# Side-chain changes in a minibinder against a falcon phospholipase A2

The target was a phospholipase A2 from Falconidae, a member of a family of phospholipid-cleaving enzymes.

Target sequence: MDKGFSSLSYFNKSLSPAYGSLWELHKMITKTTGKNALLHYSSYGCYCGLGGRGQPKDATDRCCQLHDTCYNSLQSYRCNAKMQGYHYGWRSGSPSCREGSWCAQLSCECDRSLALCLRRSIGSYSKRYCFYPKLWCR

Starting binder, 68 residues: QINPKKLYYKLILIILIIMKKKVEALLEAVGGTSPELKKLISEIEEHMELAKEKEKPAEEEFEAKLAQ

Co-folded model of the target and the binder:
């Protein structure tokens, strides 16, 4: 937590590529949507954040459901997307995945798809699903 | 009488308070002028208010169940 803030993105640049995909995901979502990803999407609905079951609550939650499926697919091929670092840039205001190992490229594409989906759905984002107790998901 | 929903939101609020204090200390350490850290503090404060707002409906729901 203490070391995850966007101002710290310049911290220790020579060591940044060793960090996992969740750090890359946080940065990508924050820049793509303009909302801090940890605060806005780490506890949203039934699928955004930890866990995942039941009926997704809205379009934003469906984006997270698809992303969970994307990561699960990679895990079945021995690609731990949560820990996989990758390189990406920006093209016309959207993330653009760069070449890397197949696991790095696919992890980046899972994250890129989520970031774009969340941006498309931002108009229906509802505070009532923030901090949603996951036990209520059926 | 323990209200699990209200307790959940109180724990979230405690976490946000701790996070805010740490970001404030970081802002001071870098000279107090980082627009990015100031924006983050504001977003944390908004989420603190949201967690506080959720406590009242959770308390009302729990009290209604006890009255049955």

The site comprised two stretches of the target, each part loop and part helix: Gly34 to His40, and Tyr125 to Trp136. The binder's first helix lay against target Phe131, Pro133 and Trp136, while its second ran from target Gly34 and Leu39 across to Lys127, Cys130 and Phe131.

All structures and binding effects were computed rather than measured. Each variant was built on, and compared with, the best design at that point, termed the parent sequence.

## E43D and L50V

The E43D/L50V mutant showed greatly diminished predicted binding. Binder Leu50, on the second helix, had rested against target Lys127, Cys130 and Phe131, whereas binder Glu43 only grazed the region around target Asn36. With both shortened, the binder could not be placed reliably. Valine may have lacked leucine's reach, but the two effects were not separated.

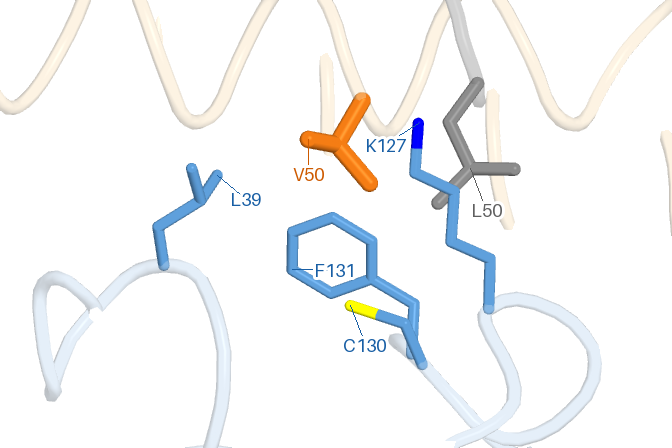
L50V beside target Leu39, Lys127, Cys130 and Phe131, with the old side chain gray, the new one orange and target residues blue. Here and below, any dashes link polar atoms that lie close in one sampled model; some don't hold up in repeat predictions, and the text doesn't count them.

## K21E and H47F

The modelled interface of K21E/H47F was better than that of the parent sequence, and both changes were carried forward. Binder position 21 made no persistent target contact in either form. Binder Phe47 gave up histidine's hydrogen bond to the backbone of target Leu39 but still packed against Leu39, His40 and Phe131. Elsewhere, binder Tyr9 met target Phe131, and binder Glu46 formed a salt bridge with target Lys127. A nonpolar ring plausibly suited this largely hydrophobic patch, although K21E may also have contributed.

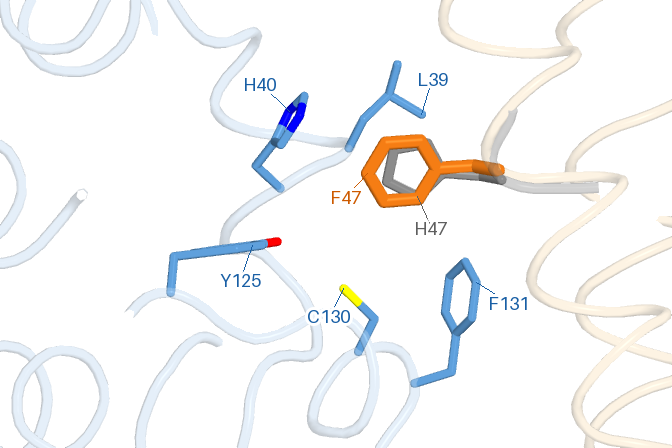
H47F among target Leu39, His40, Tyr125, Cys130 and Phe131.

## E46K and A51W

Within the binder, E46K and A51W together sharply decreased predicted affinity, and no dependable pose emerged. The first put a positive charge where binder Glu46 had paired with target Lys127; the second put a bulky ring where binder Ala51 had just brushed target Phe131. Repulsion, crowding or both could have been responsible.

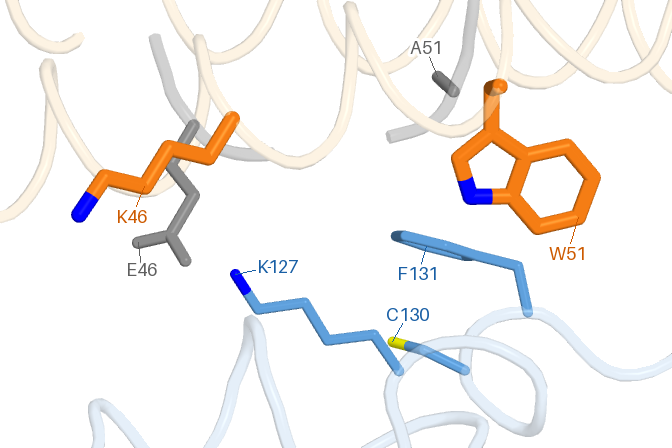
A51W and E46K near target Lys127, Cys130 and Phe131.

## I12F

In mutant I12F, computed binding was greatly diminished. Binder Ile12, on the first helix, had packed against target Phe131, and the variant had no well-defined placement. Since several binder side chains already surrounded that ring, there was probably too little room for another aromatic group.

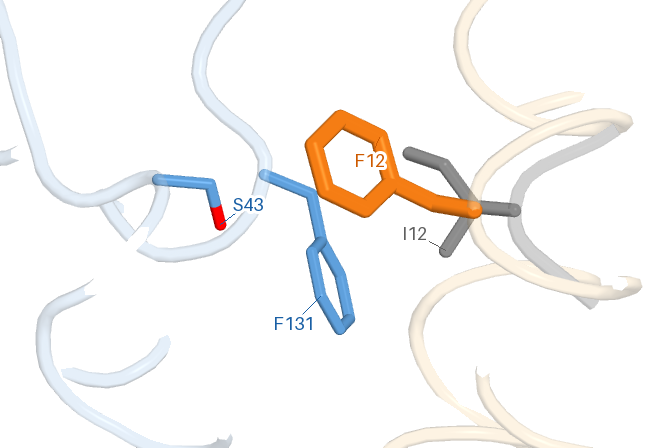
I12F with target Ser43 and Phe131.

## E46L

The interface of E46L was predicted to be far worse than that of the parent sequence, and its geometry was uncertain. Binder Glu46 had formed a salt bridge with target Lys127. Exchanging an acid for a hydrocarbon beside this basic residue presumably removed a favorable electrostatic match.

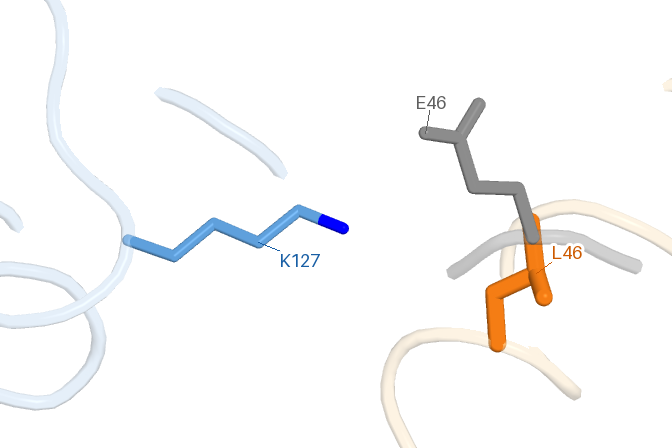
E46L with target Lys127.

## L26A

The L26A change did not appreciably alter the binder's predicted affinity and was not retained. Leu26, on the binder's first helix, had touched target Phe5 in the starting design, but had no lasting contact in the parent sequence. Alanine made none either, consistent with a position outside the working interface.

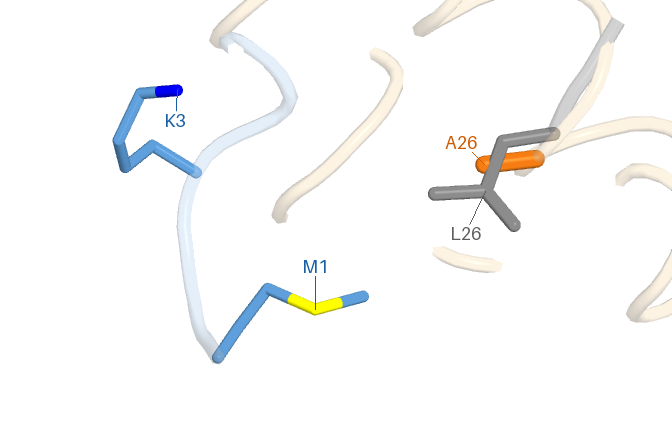
L26A with target Met1 and Lys3.

## E46D

Mutant E46D roughly preserved predicted binding, and the parent sequence stayed as it was. The shorter binder Asp46 lost the salt bridge to target Lys127 and found no other stable partner. Set beside E46L, this suggested that negative charge or polarity here mattered more than the particular bridge.

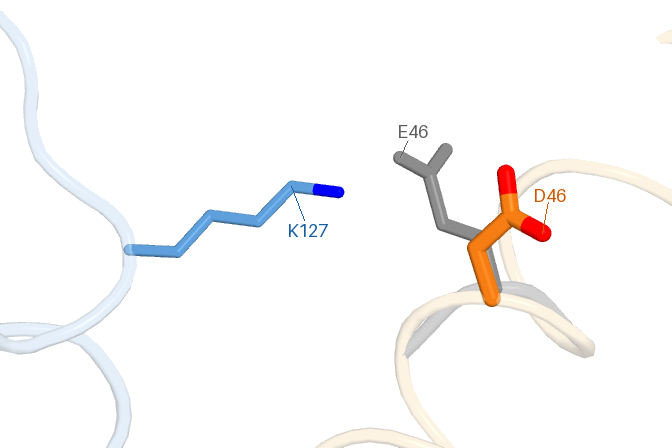
E46D with target Lys127.

## K54I

For K54I, the computed interface was far poorer than that of the parent sequence. Binder Lys54, on the second helix, had hydrogen-bonded to the backbone of target Lys127, Arg128 and Cys130 while lying against Phe131. An isoleucine side chain cannot donate such bonds, which may explain why no credible pose was found.

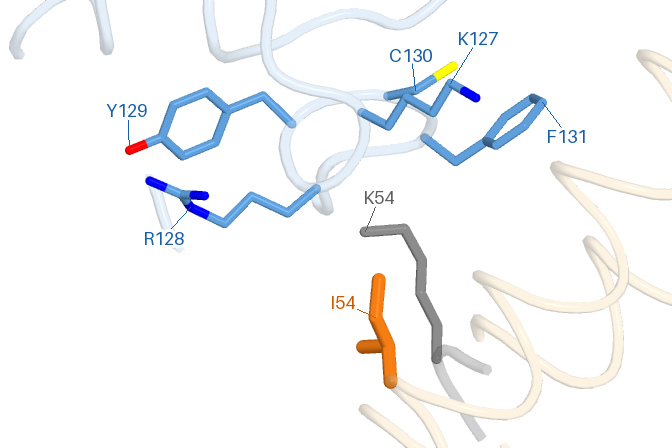
K54I alongside target Lys127 to Phe131.

## L16K

Within the binder's first helix, L16K greatly decreased expected affinity and left the complex poorly defined. Binder Leu16 had only skimmed target Leu39 and Phe131, so lost contacts hardly explained the effect. Lysine may have brought a charge into nonpolar surroundings or disturbed packing between the binder's helices.

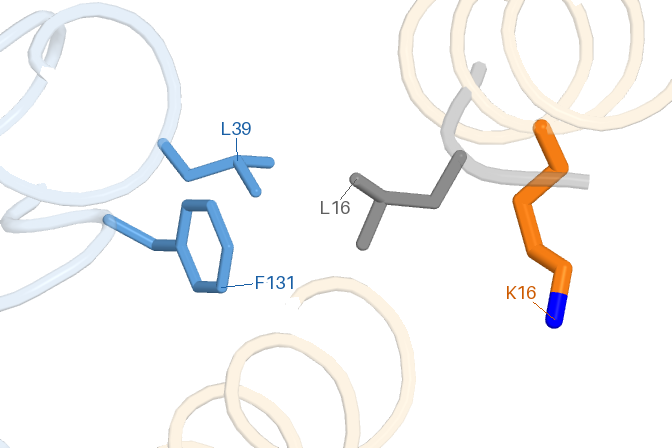
L16K, laid onto the parent sequence's pose, near target Leu39 and Phe131.

## L40Y and P57V

The L40Y/P57V mutant had diminished predicted binding. Binder Tyr40 packed against target Asn36 and Leu39, which leucine had scarcely reached, while binder position 57 had no regular contact before or after. The contacts did not explain the decline, and added packing was evidently no guarantee of improvement.

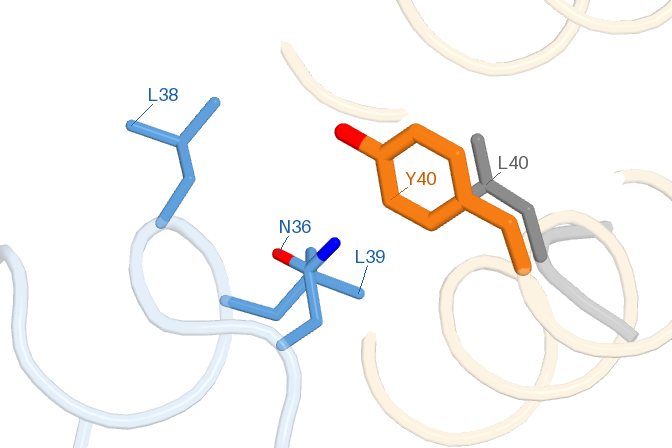
L40Y beside target Asn36, Leu38 and Leu39.

## I12V

The modelled interface of I12V was worse than that of the parent sequence. Binder Val12 still met target Phe131, and binder Pro4 gained contact with target Trp136, but binder Tyr8 lost its hydrogen bond to the Phe131 backbone. Removing one carbon may have let the first helix shift. Together with I12F, this pointed to a narrow size preference.

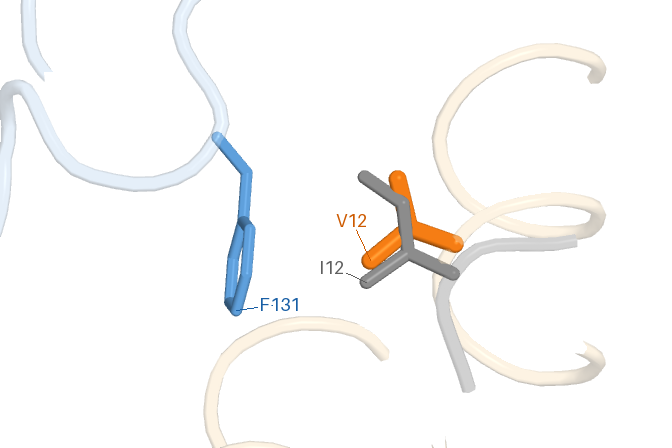
I12V with target Phe131.

## Y8F and Y9W

Together, Y8F and Y9W sharply lowered the binder's predicted affinity, leaving no trustworthy pose. Binder Tyr8 had lain against target Phe131 and Pro133 and hydrogen-bonded to the Phe131 backbone; binder Tyr9 had also touched Phe131. Both positions stayed aromatic, so the missing hydroxyl at 8 or the larger ring at 9 was a plausible cause, though neither was isolated.

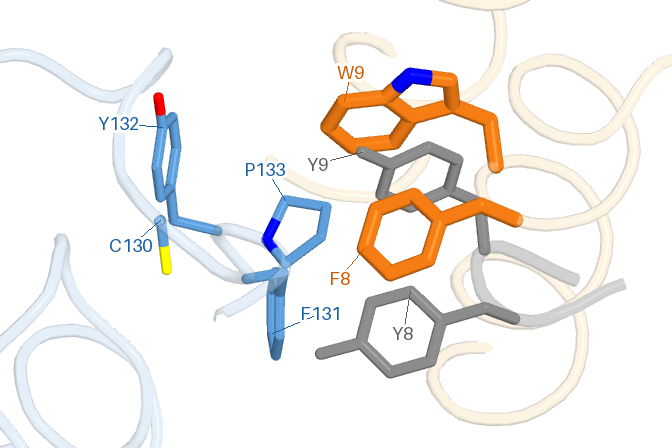
Y8F and Y9W alongside target Cys130 to Pro133.

## E43A and K54L

In mutant E43A/K54L, computed binding was greatly diminished and the binder's placement was unresolved. Binder Glu43 had made only glancing contact with target Asn36, Leu39 and His40, whereas binder Lys54 had bonded to the backbone of target Lys127, Arg128 and Cys130. By analogy with K54I, losing the amine could have sufficed, although an effect of E43A was not excluded.

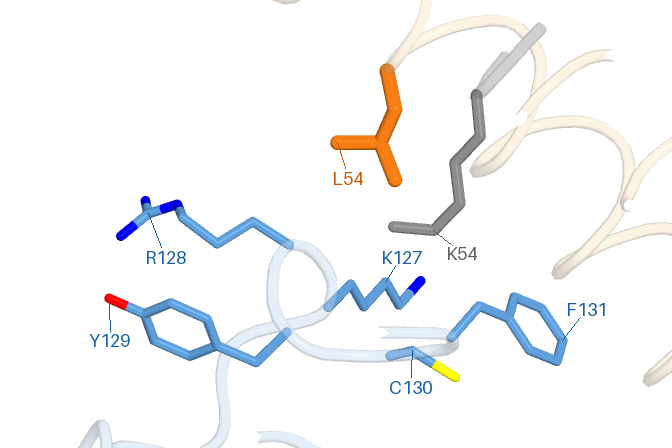
K54L alongside target Lys127 to Phe131.

## K5L

The interface of K5L was predicted to be better than that of the parent sequence, and the change was carried forward. Near the start of the first helix, binder Lys5 had packed against target Trp136 alone; leucine engaged both Pro133 and Trp136. A branched, uncharged side chain probably fitted these two rings better. The gain came even though binder Lys54 lost its packing against target Phe131.

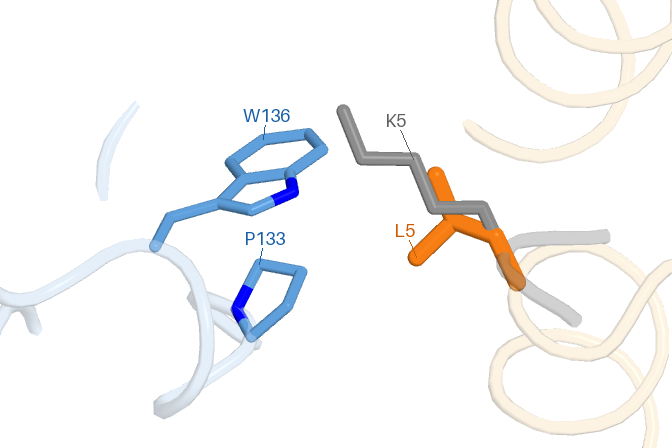
K5L beside target Pro133 and Trp136.

## L50Q and K54L

Within the binder's second helix, L50Q and K54L greatly decreased predicted affinity, and no reliable complex was obtained. Glutamine introduced a polar group where binder Leu50 had covered target Lys127, Cys130 and Phe131, while K54L removed the donor to the backbone of target Arg128 and Cys130. Either mismatch could have contributed.

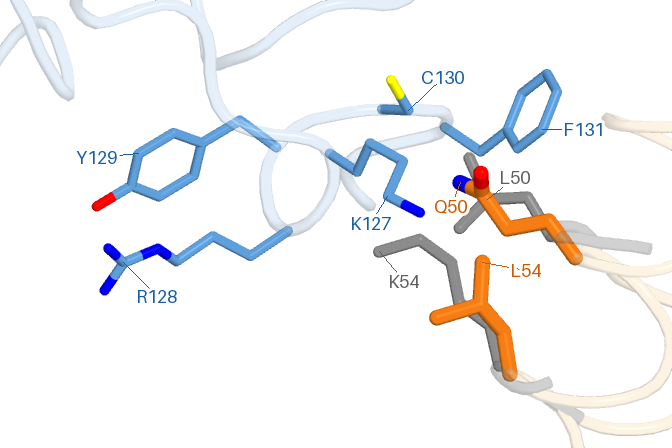
K54L and L50Q, laid onto the parent sequence's pose, alongside target Lys127 to Phe131.

## P57V

Mutant P57V showed enhanced predicted binding and became the parent sequence. Neither residue at binder position 57 held a steady contact with the target, so the effect appeared indirect. Proline lacks a backbone amide hydrogen, and replacing it may have steadied the second helix one turn beyond binder Lys54. The result also implicated L40Y in the earlier paired decline, although that variant lacked K5L.

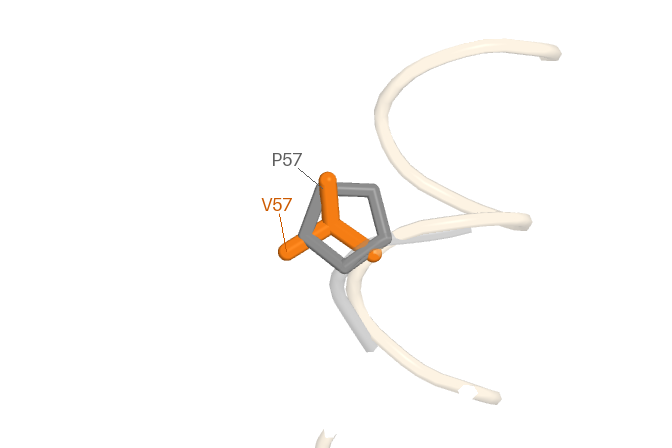
P57V in the binder, with no target residue near enough to be drawn.

## Y8M and F47Y

The computed interface of Y8M/F47Y was worse than that of the parent sequence. Binder Met8 kept contact with target Pro133 but lost both the packing and the hydrogen bond at Phe131. Binder Tyr47 retained phenylalanine's contacts and added hydrogen bonds to target His40 and Tyr125, while binder Glu43 lost a bond to the backbone of target Asn36. The losses may have outweighed the gains, but the effect of F47Y alone remained unknown.

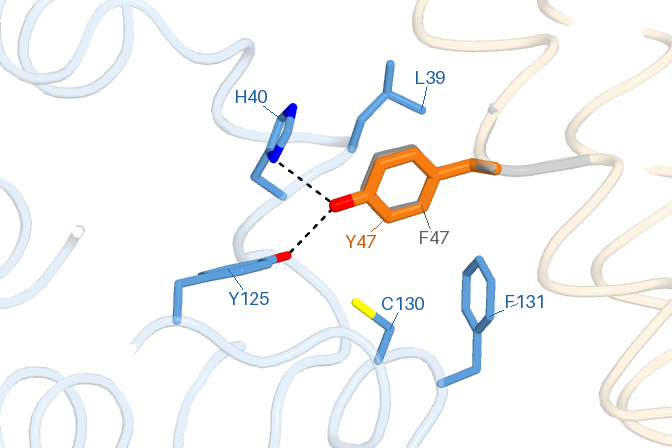
F47Y among target Leu39, His40, Tyr125, Cys130 and Phe131.

## F47L

The F47L change decreased the binder's expected affinity. Binder Phe47 had spanned target Leu39, His40, Cys130 and Phe131, whereas leucine reached only Leu39 and Phe131. Hydrophobicity alone thus seemed insufficient, with a broad, flat ring better able to join the two stretches of the site.

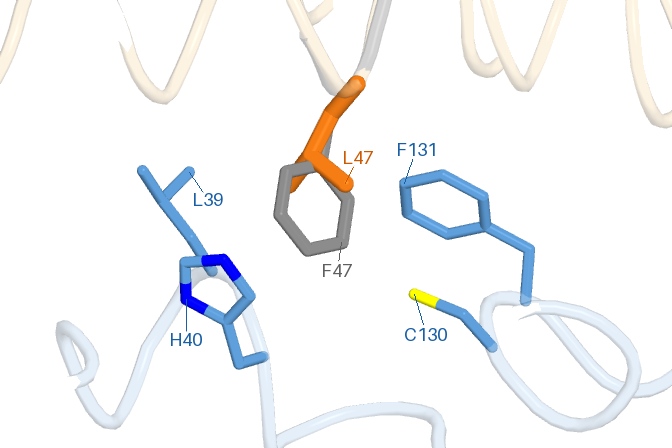
F47L, with the earlier binder laid onto the new pose, among target Leu39, His40, Cys130 and Phe131.

## The resulting design and the target's preferences

The best design combined K5L, K21E, H47F and P57V. Its interface was modelled with confidence, and its predicted binding was far better than that of the starting binder.

Final sequence: QINPLKLYYKLILIILIIMKEKVEALLEAVGGTSPELKKLISEIEEFMELAKEKEKVAEEEFEAKLAQ

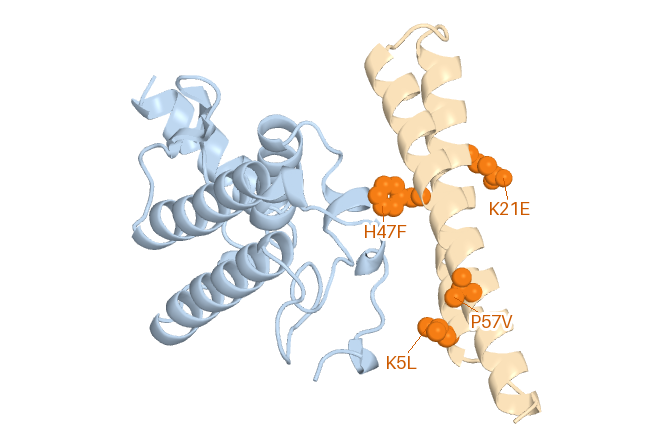
The whole final complex, with the target pale blue, the binder pale orange and side chains that differ from the start as orange spheres.

The predictions favored a binder that enclosed target Phe131 from both helices, using Tyr8, Tyr9 and Ile12 on the first and Phe47, Leu50 and Lys54 on the second. Binder position 12 did better with isoleucine than with a larger or smaller residue, and position 47 with an aromatic ring that also reached target Leu39 and His40. Leucine at binder position 5 suited target Pro133 and Trp136. The case for keeping binder Tyr8, Tyr9 and Leu50 rested on their contacts and on paired changes.

Around this nonpolar center, the predictions favored hydrogen-bond donors to the target backbone, namely binder Lys54 and probably Tyr8, and an acidic residue at binder position 46 near target Lys127. Binder Lys39, Leu40, Glu43 and Ile44 lined the other stretch, at target Gly34, Asn36 and Leu39. Away from close contact, they preferred leucine over lysine at binder position 16 and valine over proline at 57. They argued most strongly against hydrophobic replacements at binder positions 46 and 54, added bulk at 12 and a positive charge at 16.